Client: Which surface of the target does this minibinder cover?

Consultant: It lies across a largely hydrophobic face of strands, and the adjoining loops and helix, on a DUF1828 domain-containing protein from Lactobacillaceae. All structures and binding outcomes here are computed, not measured.

Client: The target's sequence is: MTKQVAATIINMDTTGTSFLVQQQKNQYRFYHLTVLTGQSPLASVLSELRNGVGVDVDQLRLYDSVTAEVDGEKIALFVFNHLQVDDEVRQSFANSGLNFVSASQLHGLFTSVKVDTTPAFEKLSK

The 82-residue starting binder, our first working design, is: SNFTSTEYLLLRIWIKALEEEKDDDKIRRAARNWFEGQPREYLEDAKSYLQDLLEENPGDEDDVRVVNLIIEVIDEMIEEQN

Folding the sequences together gives this model.
Amino acid sequence: MTKQVAATIINMDTTGTSFLVQQQKNQYRFYHLTVLTGQSPLASVLSELRNGVGVDVDQLRLYDSVTAEVDGEKIALFVFNHLQVDDEVRQSFANSGLNFVSASQLHGLFTSVKVDTTPAFEKLSK
Amino acid sequence: SNFTSTEYLLLRIWIKALEEEKDDDKIRRAARNWFEGQPREYLEDAKSYLQDLLEENPGDEDDVRVVNLIIEVIDEMIEEQN
């Protein structure tokens, strides 16, 4: 039985906020990958980003991790930020079928993924 | 409501990411990008959620700054649809 994990990267630039996603024609989903035997889900994500995609994972900050339900299966979803996204980085992701897509185009994805998390109010009240 | 648990979570995550940004104009552009193409009802639900957040659990000065900027943009976008 293969275990799956999902990831995204938040990018904010002069054009707005975008998320790393996989594109299938007119549909988007978060990046999914198989958890490698003997590795944690997080380690598998970082290994694939570094060795498979070829990006500088030392820049990444793990902003949050949540349990997401995708197609009836619960998997971890890791949310990163702080990657400097230039043309070279965009090409590296594109070679792996991944693109940064404007948040305005992703509301369908956001509603299709169910997450199990604590409400944000507690975090903001610090 | 047009907001699912996922959209509330992602909105919260987005707000916290914006707190690191010191350029208010960049925050305003990000907010406009986030809500671009959304119907008035979605904008009104987002505003209601953000107003409730400020009233009940405002957070620190950076949280309040970011949330107020987002509400300002939502108000502008709603007015544009009139």

What comes of aspartate in place of Leu53, in the binder's third helix?

Consultant: Predicted binding is about the same. Leucine rests against the target's Phe121 and Leu124, while aspartate finds no lasting partner, so that hydrophobic contact seems dispensable.

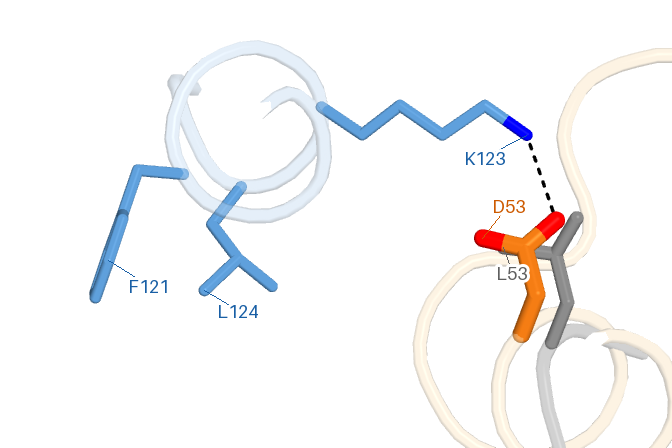
Aspartate in place of Leu53 near Phe121 and Leu124, with the old side chain gray, the new one orange and target residues blue. Throughout, dashed lines are the polar contacts of just the one model drawn; the discussion ignores those that don't recur across predictions.

Client: And serine in place of Glu36?

Consultant: There is no real change in predicted binding. Either side chain at this loop position only grazes the target's Ser104.

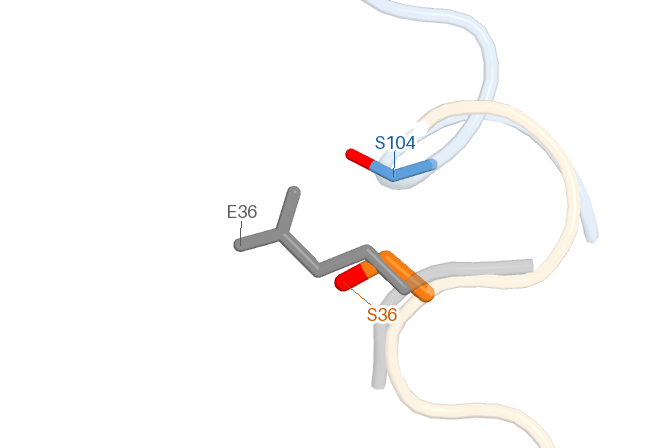
Serine in place of Glu36, near target Ser104.

Client: What about phenylalanine in place of Leu53?

Consultant: Predicted binding holds level. Like aspartate, the aromatic ring loses the contacts with target Phe121 and Leu124 at no apparent cost.

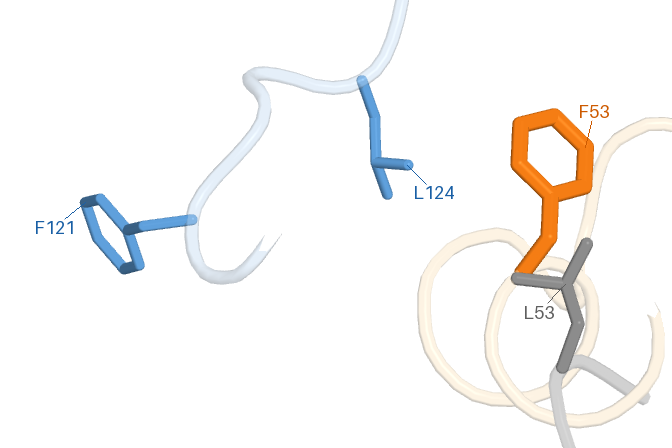
Phenylalanine in place of Leu53, near target Phe121 and Leu124.

Client: How does threonine in place of Asn57 fare?

Consultant: It leaves predicted binding much as it was. This loop position lets go of target Phe121, and binder Glu7 of target Phe110, suggesting neither contact is essential.

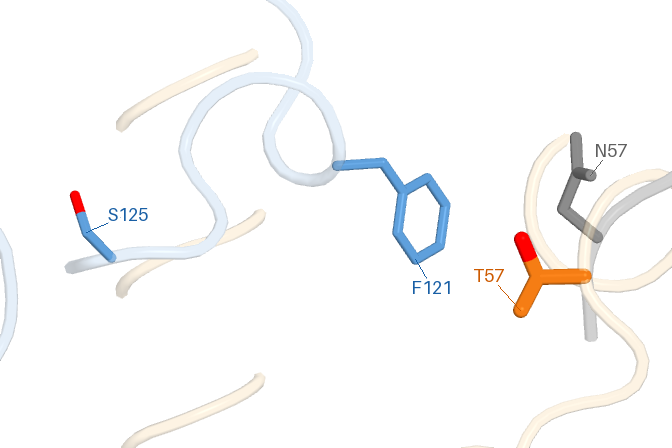
Threonine in place of Asn57, near target Phe121 and Ser125.

Client: And methionine in place of Asn33, in the second helix?

Consultant: Predicted binding is weaker. Asparagine sits against target Gly16 and hydrogen-bonds to Ser102 and the Thr17 backbone. Methionine lacks the amide for those bonds, a plausible cause, though this candidate's placement is too uncertain to interpret.

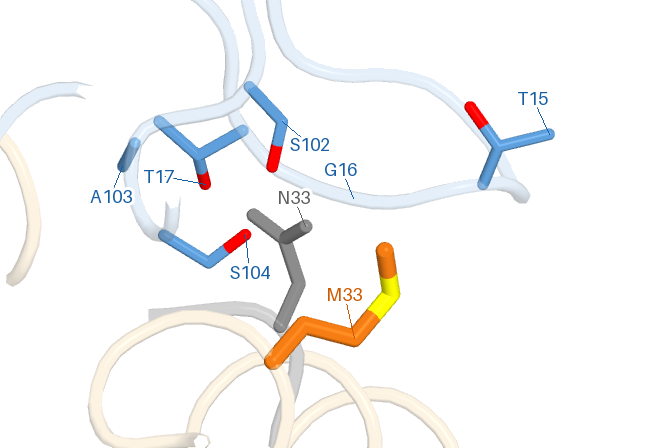
Methionine in place of Asn33, near target Gly16, Thr17 and Ser102.

Client: In the first helix, what does arginine in place of Lys16 do?

Consultant: Predicted binding hardly moves. Arginine keeps lysine's contacts with target Tyr63 and Leu124, adding a salt bridge to Asp64 and a hydrogen bond from its backbone to Tyr63, without evident benefit.

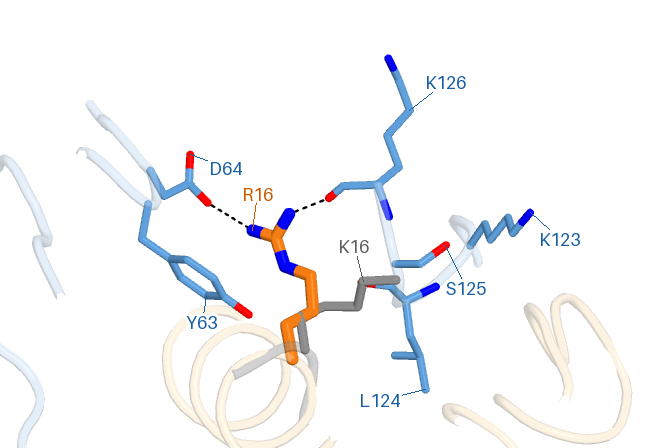
Arginine in place of Lys16, near target Tyr63, Asp64 and Leu124.

Client: And phenylalanine in place of Trp14?

Consultant: That weakens predicted binding. This first-helix tryptophan both touches and hydrogen-bonds to target Thr17. Phenylalanine is smaller and has no ring nitrogen to donate a bond, which may matter, but its modelled position is unreliable.

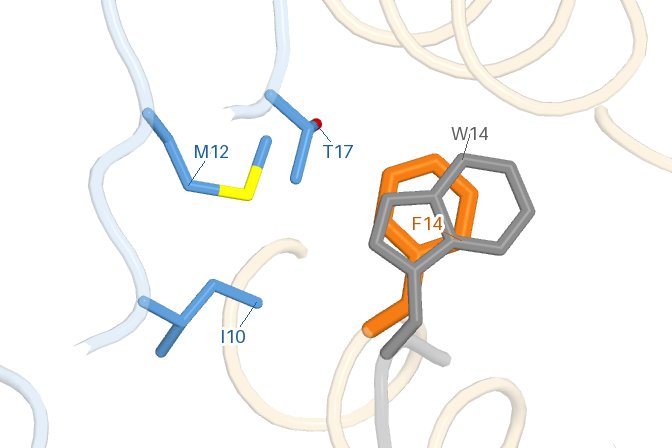
Phenylalanine in place of Trp14, near target Ile10, Met12 and Thr17.

Client: What of tryptophan in place of Arg12, on the same helix?

Consultant: Predicted binding is comparable. Arginine only skims the target around Asp64 and Ala120, whereas tryptophan leans on Leu124 to no clear advantage. The starting sequence remains the working design.

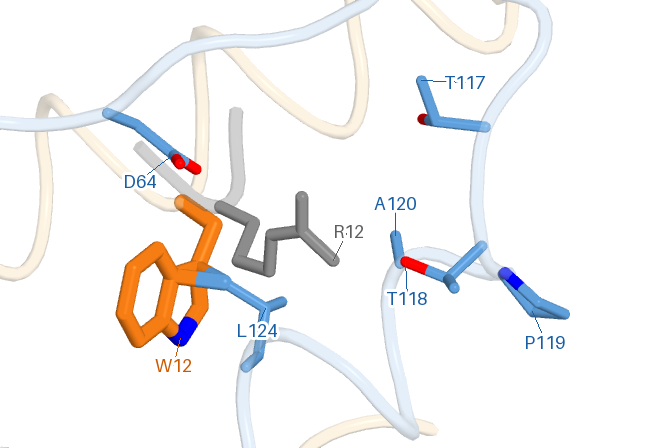
Tryptophan in place of Arg12, near target Asp64, Ala120 and Leu124.

Client: How about leucine in place of Asp63, in the binder's fourth helix?

Consultant: Predicted binding is stronger, and this candidate becomes the working design. Aspartate only brushes target Leu124 and leucine has no stable contact, so the effect looks indirect. The binder shifts, bringing its Leu9 onto target Phe30 and its Leu10 onto Phe19 and Phe30, while its Thr6 and Ile13 give up some contacts. Burying those aromatic rings may explain the gain.

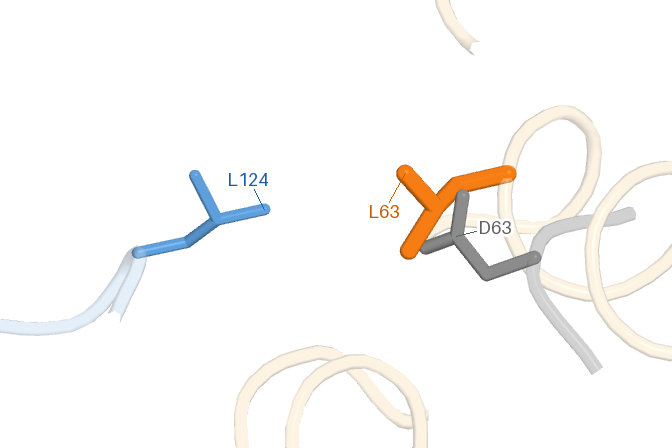
Leucine in place of Asp63, near target Leu124.

Client: From there, what follows from leucine in place of Glu20?

Consultant: Predicted binding is much weaker. At the end of the first helix, glutamate lightly touches target Tyr63, Asn81 and His82, and leucine only His82. The binder moves, and its Leu9 and Leu10 lose their new aromatic contacts, which may be the real cost.

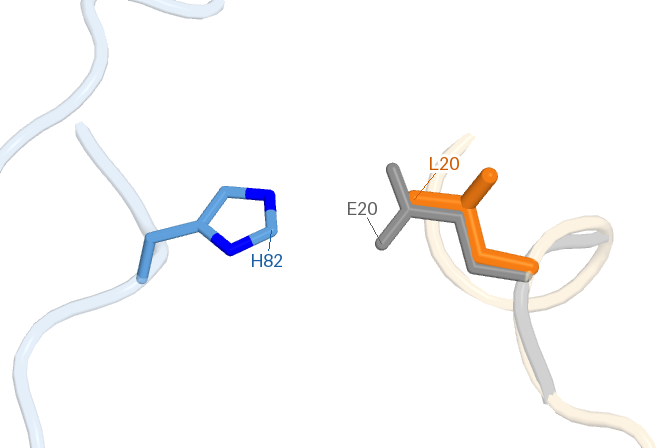
Leucine in place of Glu20 near target His82, with the old binder laid onto the new pose.

Client: And isoleucine in place of Glu56, in the third helix?

Consultant: This gives far weaker predicted binding. Both side chains merely graze target Leu124, and binder Trp34 and Tyr49 even gain interactions, so the contacts do not explain it.

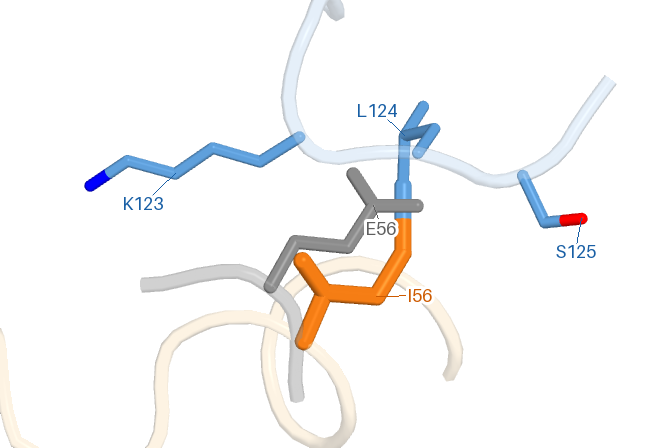
Isoleucine in place of Glu56, near target Lys123 and Leu124.

Client: What happens with tryptophan in place of Leu63?

Consultant: Predicted binding weakens, so leucine stays. Neither residue holds onto the target, and binder Ser5 and Glu20 gain hydrogen bonds, leaving the cause unclear. Perhaps the bulky ring fits the binder's own fold less well.

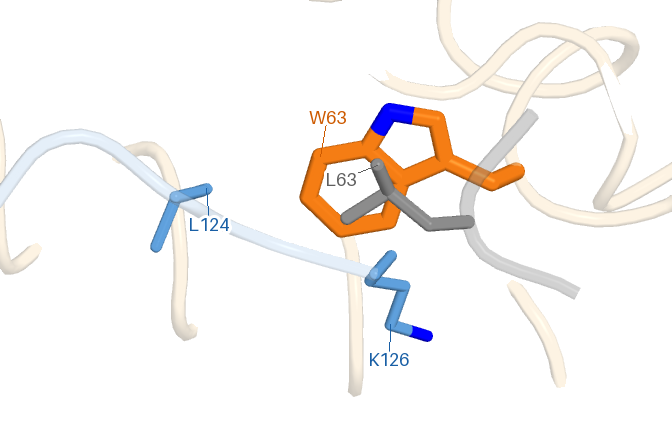
Tryptophan in place of Leu63, near target Leu124 and Lys126.

Client: And phenylalanine in place of Arg12?

Consultant: The result is weaker predicted binding. In the working design arginine lies against target Leu124, whereas phenylalanine settles on nothing. The binder shifts and gains hydrogen bonds to the target's backbone, but these apparently cannot offset pulling its Leu9 off target Phe30 and its Leu10 off Phe19 and Phe30.

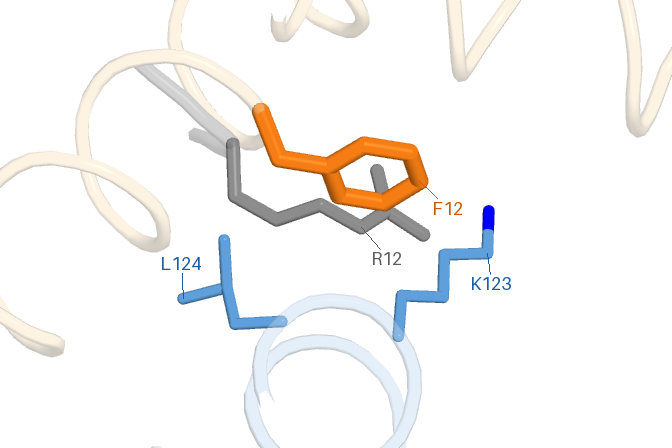
Phenylalanine in place of Arg12, near target Lys123 and Leu124.

Client: How does leucine in place of Trp14 compare?

Consultant: Predicted binding is far weaker. Leucine still reaches target Thr17, but the binder repositions, its Leu9 and Leu10 leaving target Phe30 and its Ile13 leaving Phe19. Taken with the phenylalanine result, this suggests tryptophan's large ring helps seat the helix.

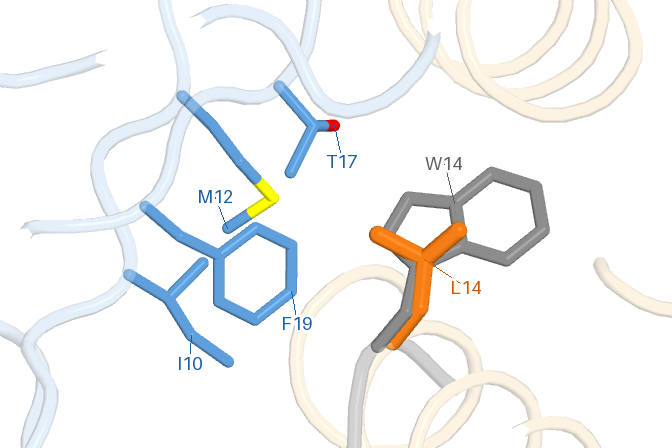
Leucine in place of Trp14, near target Ile10, Thr17 and Phe19.

Client: What about leucine in place of Ala30, in the second helix?

Consultant: Predicted binding comes out stronger, and the mutation joins the working design. Alanine makes no lasting contact, while leucine reaches target Gly16. Glycine has no side chain, so it probably leaves room for a longer nonpolar group to lie against the backbone.

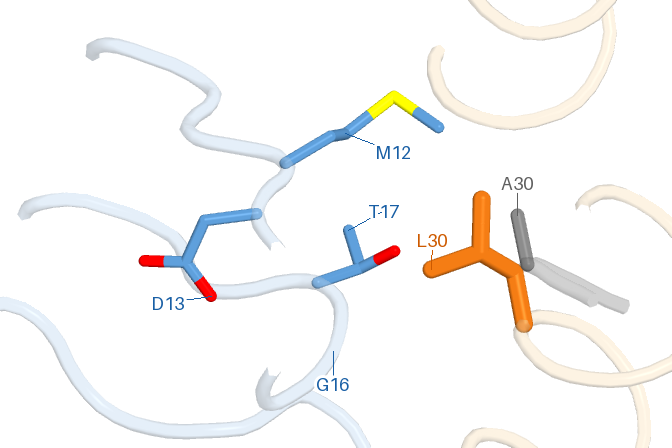
Leucine in place of Ala30, near target Met12 and Gly16.

Client: And alanine in place of Gln38?

Consultant: That makes predicted binding much weaker. Glutamine reaches from a binder loop to target His107, and alanine seems too short to do so. Binder Thr6 also loses touch with target Phe30.

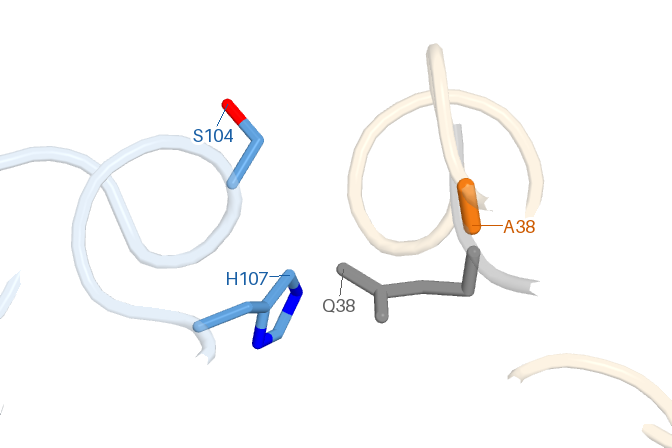
Alanine in place of Gln38, near target Ser104 and His107.

Client: What does valine in place of Ser5 do?

Consultant: Far weaker binding is predicted. At the start of the first helix, serine hydrogen-bonds to the backbone of target Val115. Valine has no hydroxyl and scarcely meets that residue. Binder Thr6 and Leu9 also leave target Phe30, so the bond may pin this end of the helix.

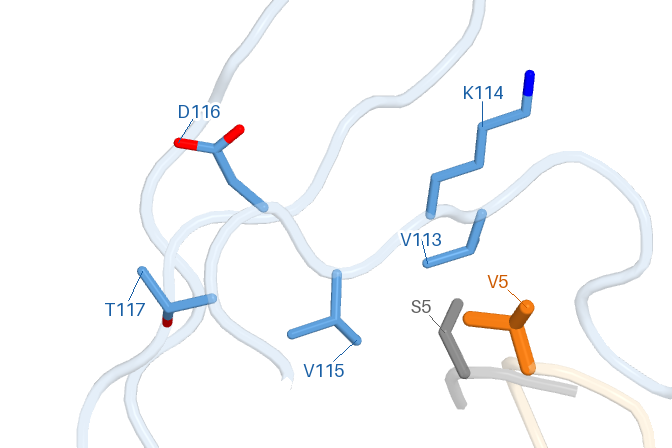
Valine in place of Ser5, near target Val113 and Val115.

Client: And aspartate in place of Glu7, just along that helix?

Consultant: Predicted binding is much stronger, making this the working design. Aspartate keeps the hydrogen bond to target His107 without glutamate's packing against it. Binder Trp14 and Ala17 now meet target Ile10, and binder Ser5 bonds to the target's Val113 backbone. Binder Thr6 leaves target Phe30, and the backbone of binder Lys16 and Ala17 releases target Tyr63. The shorter acid may let the helix settle more snugly overall.

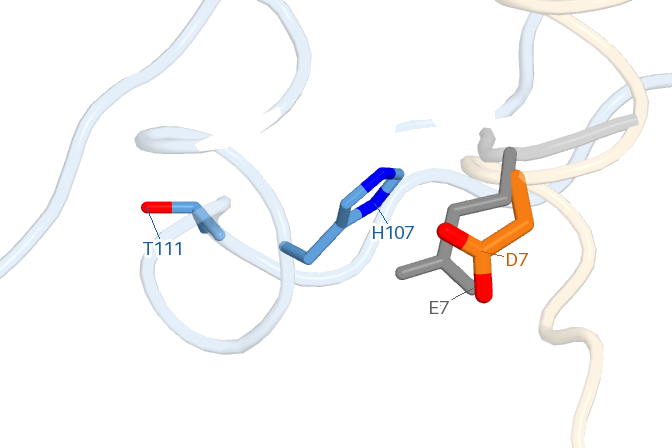
Aspartate in place of Glu7, near target His107 and Thr111.

Client: How about lysine in place of Arg12?

Consultant: Predicted binding is essentially unchanged, so arginine stays. Arginine now forms a salt bridge with target Asp64 and touches Ala120. Lysine keeps the charge but neither contact, suggesting those contacts contribute little.

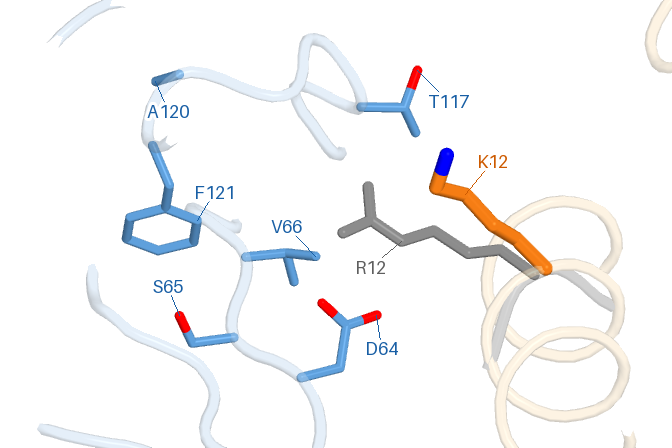
Lysine in place of Arg12, near target Asp64 and Ala120.

Client: Which design ranks best overall?

Consultant: The one with leucine in place of Asp63, leucine in place of Ala30 and aspartate in place of Glu7. Its predicted binding is far stronger than the starting binder's, and its interface is modelled with confidence.

Its sequence is: SNFTSTDYLLLRIWIKALEEEKDDDKIRRLARNWFEGQPREYLEDAKSYLQDLLEENPGDEDLVRVVNLIIEVIDEMIEEQN

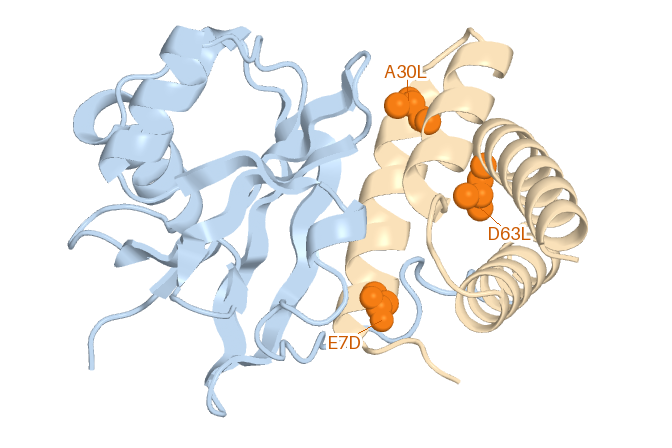
The whole final complex, with the target pale blue, the binder pale orange and the side chains that differ from the start as orange spheres.

Client: So what does this target want from a binder?

Consultant: The predictions favor a first helix that lays hydrophobic side chains across the strands. Binder Leu9, Leu10 and Ile13 together cover target Phe19 and Phe30, and binder Trp14 meets target Ile10 and Thr17. Short polar residues appear to fix that helix, with Ser5 bonding to the target's backbone and Asp7 to its His107. On the second helix, they favor nonpolar Leu30 against target Met12 and Gly16, beside the hydrogen-bonding amide of binder Asn33 and the ring of Trp34.

They also favor keeping the binder's Glu20, Gln38, Glu56 and Leu63, although direct contacts explain these only partly or not at all. Binder positions 36, 53 and 57 tolerate the mutations tried, and an extra salt bridge to target Asp64 brings no clear gain. The changes to avoid are shrinking Trp14 or Gln38, putting the tested hydrophobic residues at Ser5, Glu20, Asn33 or Glu56, and using phenylalanine at binder position 12 or tryptophan at 63.